Mutating a minibinder against an ABM domain-containing protein

The target was an ABM domain-containing protein from a Chloroflexota bacterium, possibly a single domain of it: MVMLTSCHSSFTFFIGRCPSDVLIQEERLMICYTTTFLAVPGFEKEVMTILREHVKQSKKEQGLIASQAYRSETEPRRFFIYHVFTDSADNDVRRATKFYGEYILASLHGMFDTESLLMDRYQPITELDSRHLKTTGA

The starting binder had 64 residues: DNYDDEEVEELVETSVRYIARELGLSEEDVEKLKSKLLDAYYEDGFSFQEILKAIFRAYKELAR

A model of the two together, with the target as the first chain:
Amino acid sequence: MVMLTSCHSSFTFFIGRCPSDVLIQEERLMICYTTTFLAVPGFEKEVMTILREHVKQSKKEQGLIASQAYRSETEPRRFFIYHVFTDSADNDVRRATKFYGEYILASLHGMFDTESLLMDRYQPITELDSRHLKTTGA
Amino acid sequence: DNYDDEEVEELVETSVRYIARELGLSEEDVEKLKSKLLDAYYEDGFSFQEILKAIFRAYKELAR
Repeated sequence: MVMLTSCHSSFTFFIGRCPSDVLIQEERLMICYTTTFLAVPGFEKEVMTILREHVKQSKKEQGLIASQAYRSETEPRRFFIYHVFTDSADNDVRRATKFYGEYILASLHGMFDTESLLMDRYQPITELDSRHLKTTGA
Repeated sequence: DNYDDEEVEELVETSVRYIARELGLSEEDVEKLKSKLLDAYYEDGFSFQEILKAIFRAYKELAR
């Protein structure tokens, strides 16, 4: 039997035992990758066009729950993108680097300051409300 | 940094394969580039972010 690091005591009390069948390790259900960079001066509008298309194309990716791209209001050359992927089976670095290879490396080559590039990975604190994400596009 | 060694190796493998497809790199050049990037990680202590930037720098140089 594999037990989670914690078995909730009120859950155990209510059903009379710790549910052993839920002990398959479940560290996270979603993962968020973020990317930020500075566009080379003069390429801001082209970057916007490419990121619009990238987010549109990313909706075809299996396991992608949400993606948005943003331009900073205070630093007009700075862009921010996030991708939220489903569960641990679908959210490894392999998927993130595929997006970098197929969309970012080819499409944005020469249009951003490489030294400004930062990619990061976040675990959710709260659950994503899928109804708000599907009100118009679904 | 919250990335492990396997994640860095996957980043390098996937990115170098993409560069090779885009630029027509030989298998020898692929292995040379992968080795250079992995040496930067393991030997020189580059972080995940530094490897990511190194990949983009390599692509820029090779595409010139």

The site comprised a helical stretch of the target from Val93 to Ala106, the segment from His109 to Leu117, and a strand from Leu118 to Arg121. The binder's first helix lay along the helical stretch, its third helix reached from Leu105 to the strand, and its N-terminal loop met Arg121. All structures and outcomes were computed rather than measured.

Round 1 tested Gln49Asn in the third helix, where the glutamine touched target Leu118 and hydrogen-bonded to the Met119 backbone. The predicted interface became stronger, and the variant became the current lead. Asparagine kept both contacts and also packed against Met119, although binder Phe48 lost that contact. The shorter amide may have fitted the strand more closely.

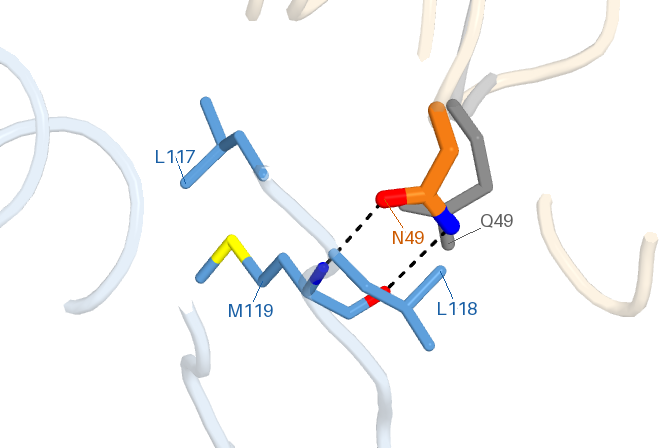
Gln49Asn beside target Leu118 and Met119, with the old side chain gray, the new one orange and target residues blue. Here and below, any dashes link polar atoms that lie close in one sampled model; some don't hold up in repeat predictions, and the text doesn't count them.

Round 2 introduced Lys53Arg one turn along, where the lysine touched target Glu115 and hydrogen-bonded to its backbone. Modelling placed it above the current lead, and it was kept. Arginine lay against Thr114 and Glu115 and bonded to the Leu117 backbone instead, perhaps through its longer reach.

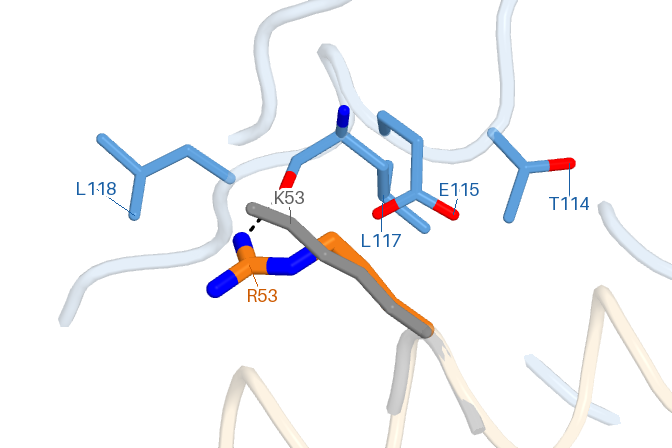
Lys53Arg with target Thr114, Glu115 and Leu117.

In round 3, Tyr18Phe altered a first-helix ring resting on target Gly101, Leu105 and Ala106. Predicted affinity was about the same, and the lead stood. Phenylalanine retained Leu105 and Ala106, suggesting that the hydroxyl added little.

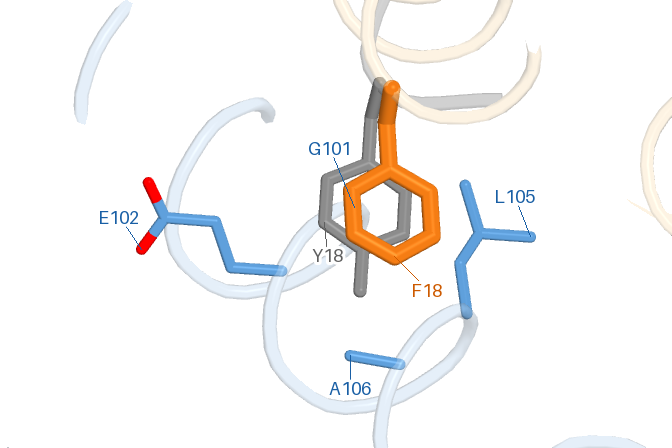
Tyr18Phe with target Gly101, Leu105 and Ala106.

Round 4 tested Tyr3Phe/Ser15Asn. The loop tyrosine touched target Arg121, and the first-helix serine grazed Leu105. The modelled interface strengthened, and both mutations were carried forward. Phe3 contacted target Tyr33, Asp120 and Arg121, while Asn15 brushed Thr97, Gly101 and Leu105. Broader ring packing may have helped, but neither mutation was tested alone.

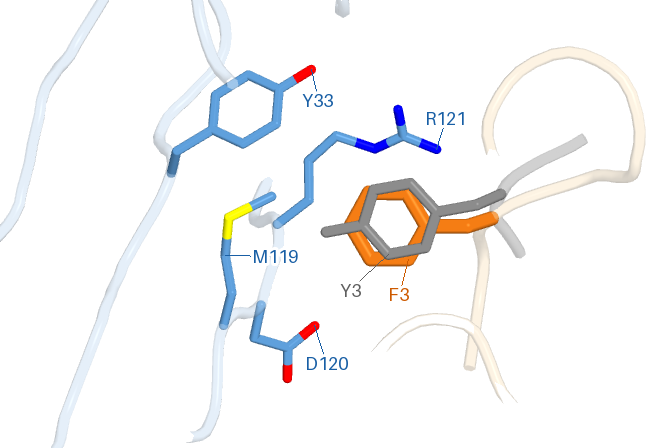
Tyr3Phe with target Tyr33, Asp120 and Arg121.

Round 5 made Phe48Gly/Arg57Gln in the third helix, where the ring again lay on target Met119 and the arginine formed a salt bridge with Glu115. The prediction put it far below the current lead. Gly48 made no stable contact, Gln57 only grazed target Thr114, and the binder shifted, losing contacts with Val93 and Arg94. Glycine removes packing and tends to destabilize helices, a plausible cause, though the two effects were not separated.

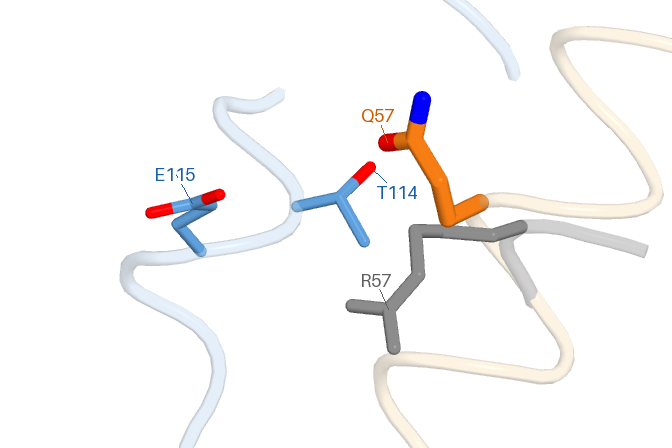
Arg57Gln with target Thr114 and Glu115.

Round 6 tested Glu7Phe/Tyr59Leu. The first-helix glutamate touched target Val93 and paired with Arg121, and the third-helix tyrosine touched Leu105 and His109. Predicted affinity fell, and the pair was dropped. Phe7 spread over target Tyr33, Val93, Ala96, Thr97 and Met119, while Leu59 kept only His109. The added packing apparently did not repay the lost salt bridge and reduced coverage of Leu105, which binder Tyr18 also left.

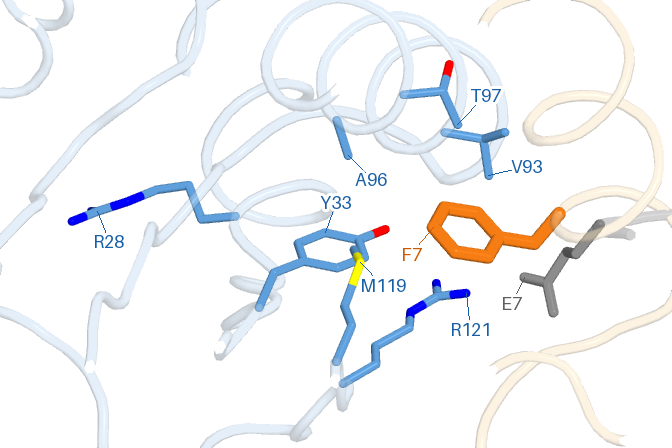
Glu7Phe with target Tyr33, Val93, Met119 and Arg121.

In round 7, Ile55Val shortened a third-helix residue with no consistent target contact. The computed interface was neither stronger nor weaker, so isoleucine stayed. Valine only skimmed target Leu105, probably too lightly to matter.

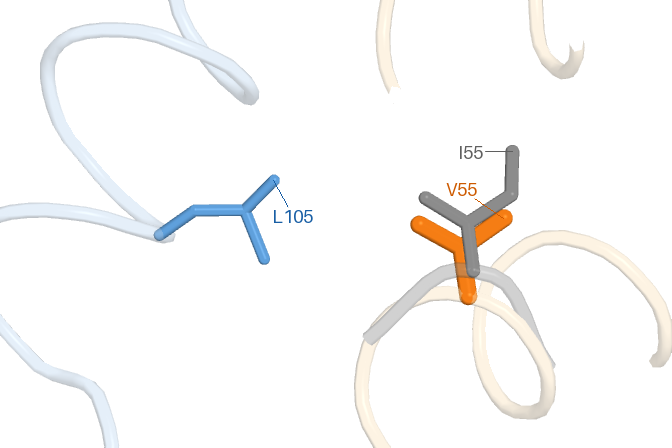
Ile55Val with target Leu105.

Round 8 tried Lys60Thr near the end of that helix, where the lysine brushed target His109 and Thr114. It was modelled as level with the current lead and set aside. Threonine grazed only His109, consistent with a peripheral position.

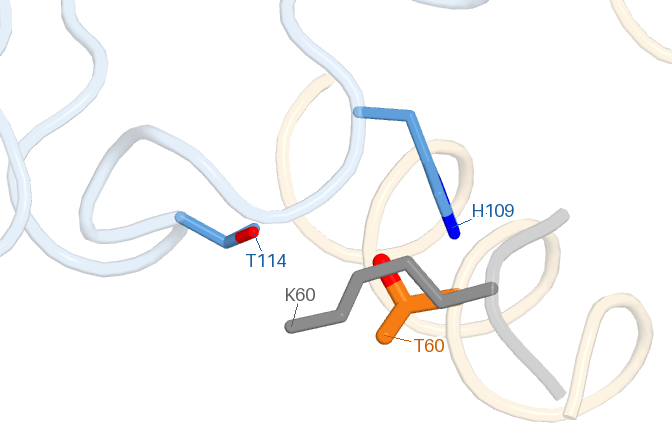
Lys60Thr with target His109 and Thr114.

In round 9, Phe56Val replaced a third-helix ring lying against target Ile104, Leu105, Phe112 and Thr114. Predicted affinity rose, giving a new lead. Valine exchanged Ile104 for Tyr100 and kept the rest. This largely hydrophobic patch may have accommodated a compact side chain more easily.

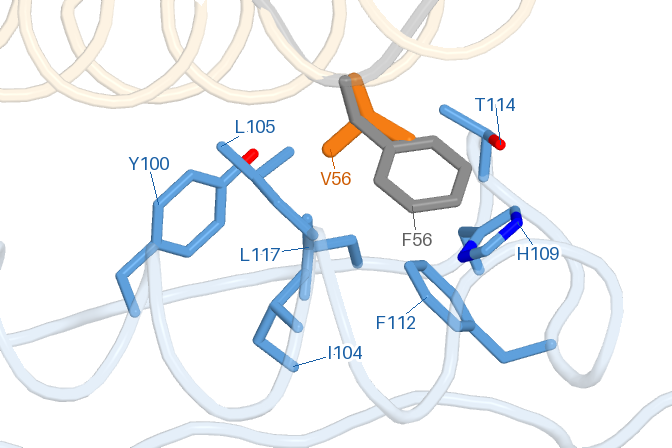
Phe56Val with target Tyr100, Ile104, Leu105, Phe112 and Thr114.

Round 10 applied Arg57Ile to the arginine paired with target Glu115. The predicted interface held about the same strength, and arginine remained. Isoleucine rested on target Thr114, while binder Thr14 gained contact with Lys98. The salt bridge seemed dispensable, or at least replaceable by packing.

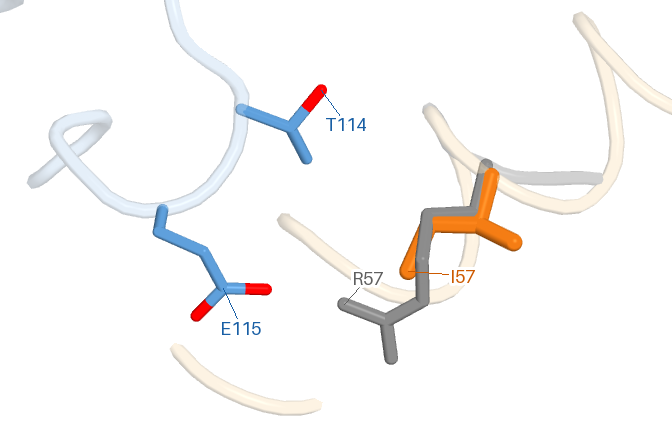
Arg57Ile with target Thr114 and Glu115.

Round 11 tested Glu7Asp/Tyr18Phe. The glutamate still met target Val93 and Arg121, and the tyrosine met Gly101, Leu105 and Ala106. Modelling ranked the pair above the current lead, and both were adopted. Asp7 preserved the packing and salt bridge, Phe18 added target Glu102, and binder Leu52 moved from Tyr100 to Met119. Since Tyr18Phe alone had been neutral, the shorter acid or the combination may have been responsible, although the lead had changed in between.

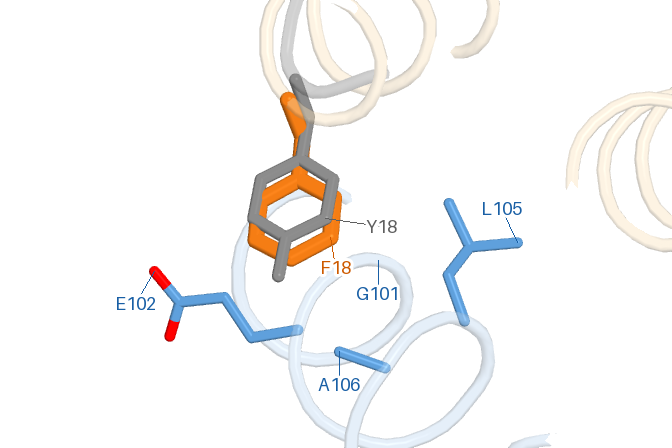
Tyr18Phe with target Gly101, Glu102, Leu105 and Ala106.

In round 12, Glu10Asp shortened a first-helix residue touching target Val93 and Arg94. Predicted affinity was essentially unchanged, and glutamate stayed. Aspartate formed a salt bridge with Arg94 but left Val93, and binder Asn49 and Leu52 lost their packing against Met119. These changes may have cancelled out.

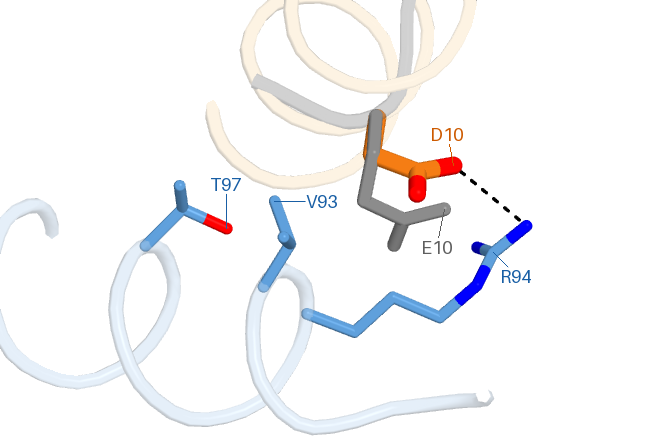
Glu10Asp with target Val93 and Arg94.

Round 13 tested Thr14Gln/Asn49Tyr. The threonine lay against target Thr97 and Lys98, while the asparagine touched Leu118 and Met119 and bonded to the latter's backbone. The predicted interface became far weaker, and the pair was discarded. The binder could not be placed reliably, so no contacts explained the result. Either larger side chain might have crowded the interface.

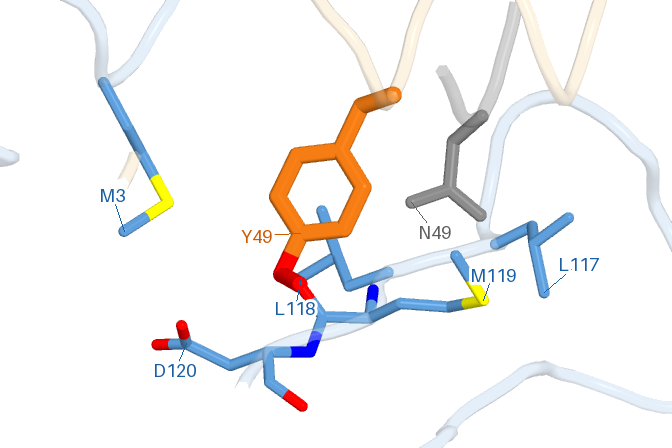
Asn49Tyr with target Leu118, Met119 and Asp120.

In round 14, Val56Ala trimmed the residue touching target Leu105, Phe112 and Thr114. The calculation placed it level with the current lead, which kept valine. Alanine retained only Thr114, but binder Asn15 and the Leu52 backbone gained hydrogen bonds to target Thr97 and Tyr100, respectively, possibly compensating.

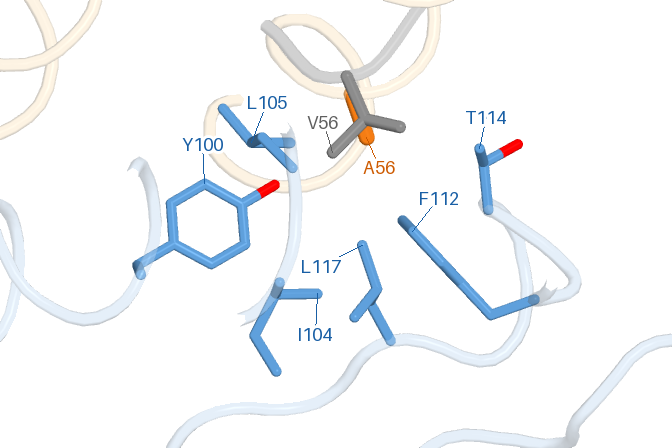
Val56Ala with target Tyr100, Leu105, Phe112 and Thr114.

Round 15 made Phe3Gly, where the ring rested on target Asp120 and Arg121. Predicted affinity dropped sharply, and phenylalanine was retained. Glycine had no lasting contact, and the backbone of binder Asn2 lost its hydrogen bond to Arg121. The ring probably anchored a loop that glycine left too flexible.

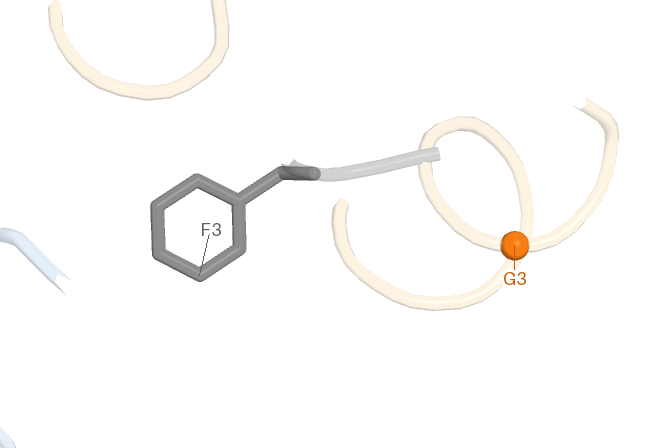
Phe3Gly, with the old binder laid onto the new pose and no target residue near enough to draw.

Round 16 tested Leu52Phe/Lys60Pro in the third helix. The leucine touched target Leu117 and Met119, and the lysine touched His109. The modelled interface weakened, and the lead stood. Both new residues kept the same partners, so contacts did not explain the loss. Crowding by the ring or helix distortion by proline was possible.

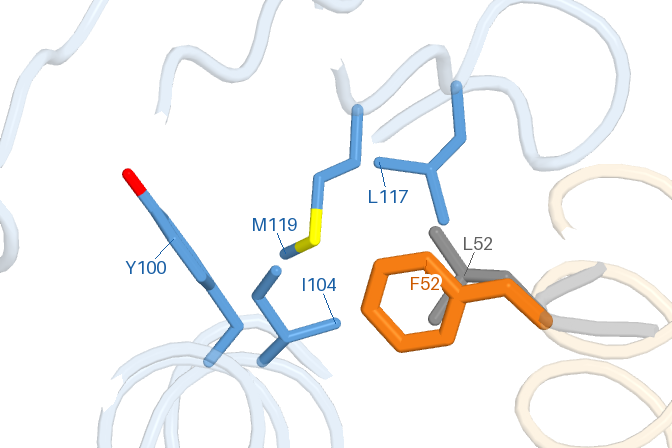
Leu52Phe with target Leu117 and Met119.

The best design was the lead from round 11, carrying Tyr3Phe/Glu7Asp/Ser15Asn/Tyr18Phe/Gln49Asn/Lys53Arg/Phe56Val. Its interface was confidently modelled and predicted to be far better than the starting one.

Its sequence was: DNFDDEDVEELVETNVRFIARELGLSEEDVEKLKSKLLDAYYEDGFSFNEILRAIVRAYKELAR

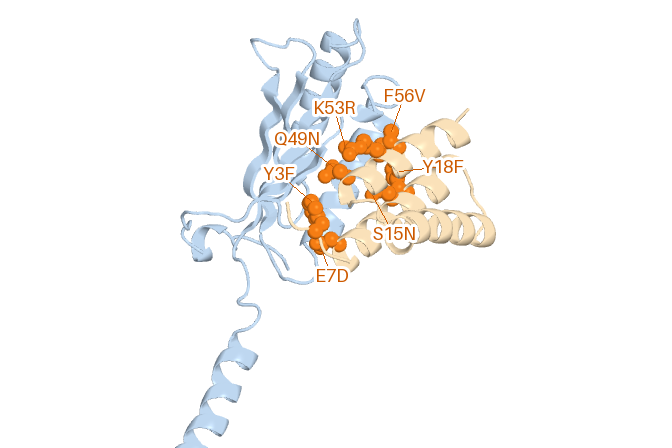
The final complex, with the target pale blue, the binder pale orange and the mutated side chains as orange spheres.

Against this target, the predictions favored a binder that held the strand at several points: phenylalanine at binder position 3 and aspartate at 7 beside target Arg121, asparagine at 49 bonding to the Met119 backbone, and arginine at 53 bonding to the backbone of nearby Leu117. Binder Phe48 and Leu52 covered target Met119, while binder Phe18 and Tyr59 flanked Leu105. Position 56 suited a small hydrophobic residue, whereas 10, 55, 57 and 60 each tolerated a substitution.

The predictions argued most clearly against glycine at binder position 3. With less certainty, because these mutations came in pairs, they also disfavored glycine at 48, bulkier residues at 14, 49 or 52, loss of the acid at 7 or the ring at 59, and proline at 60.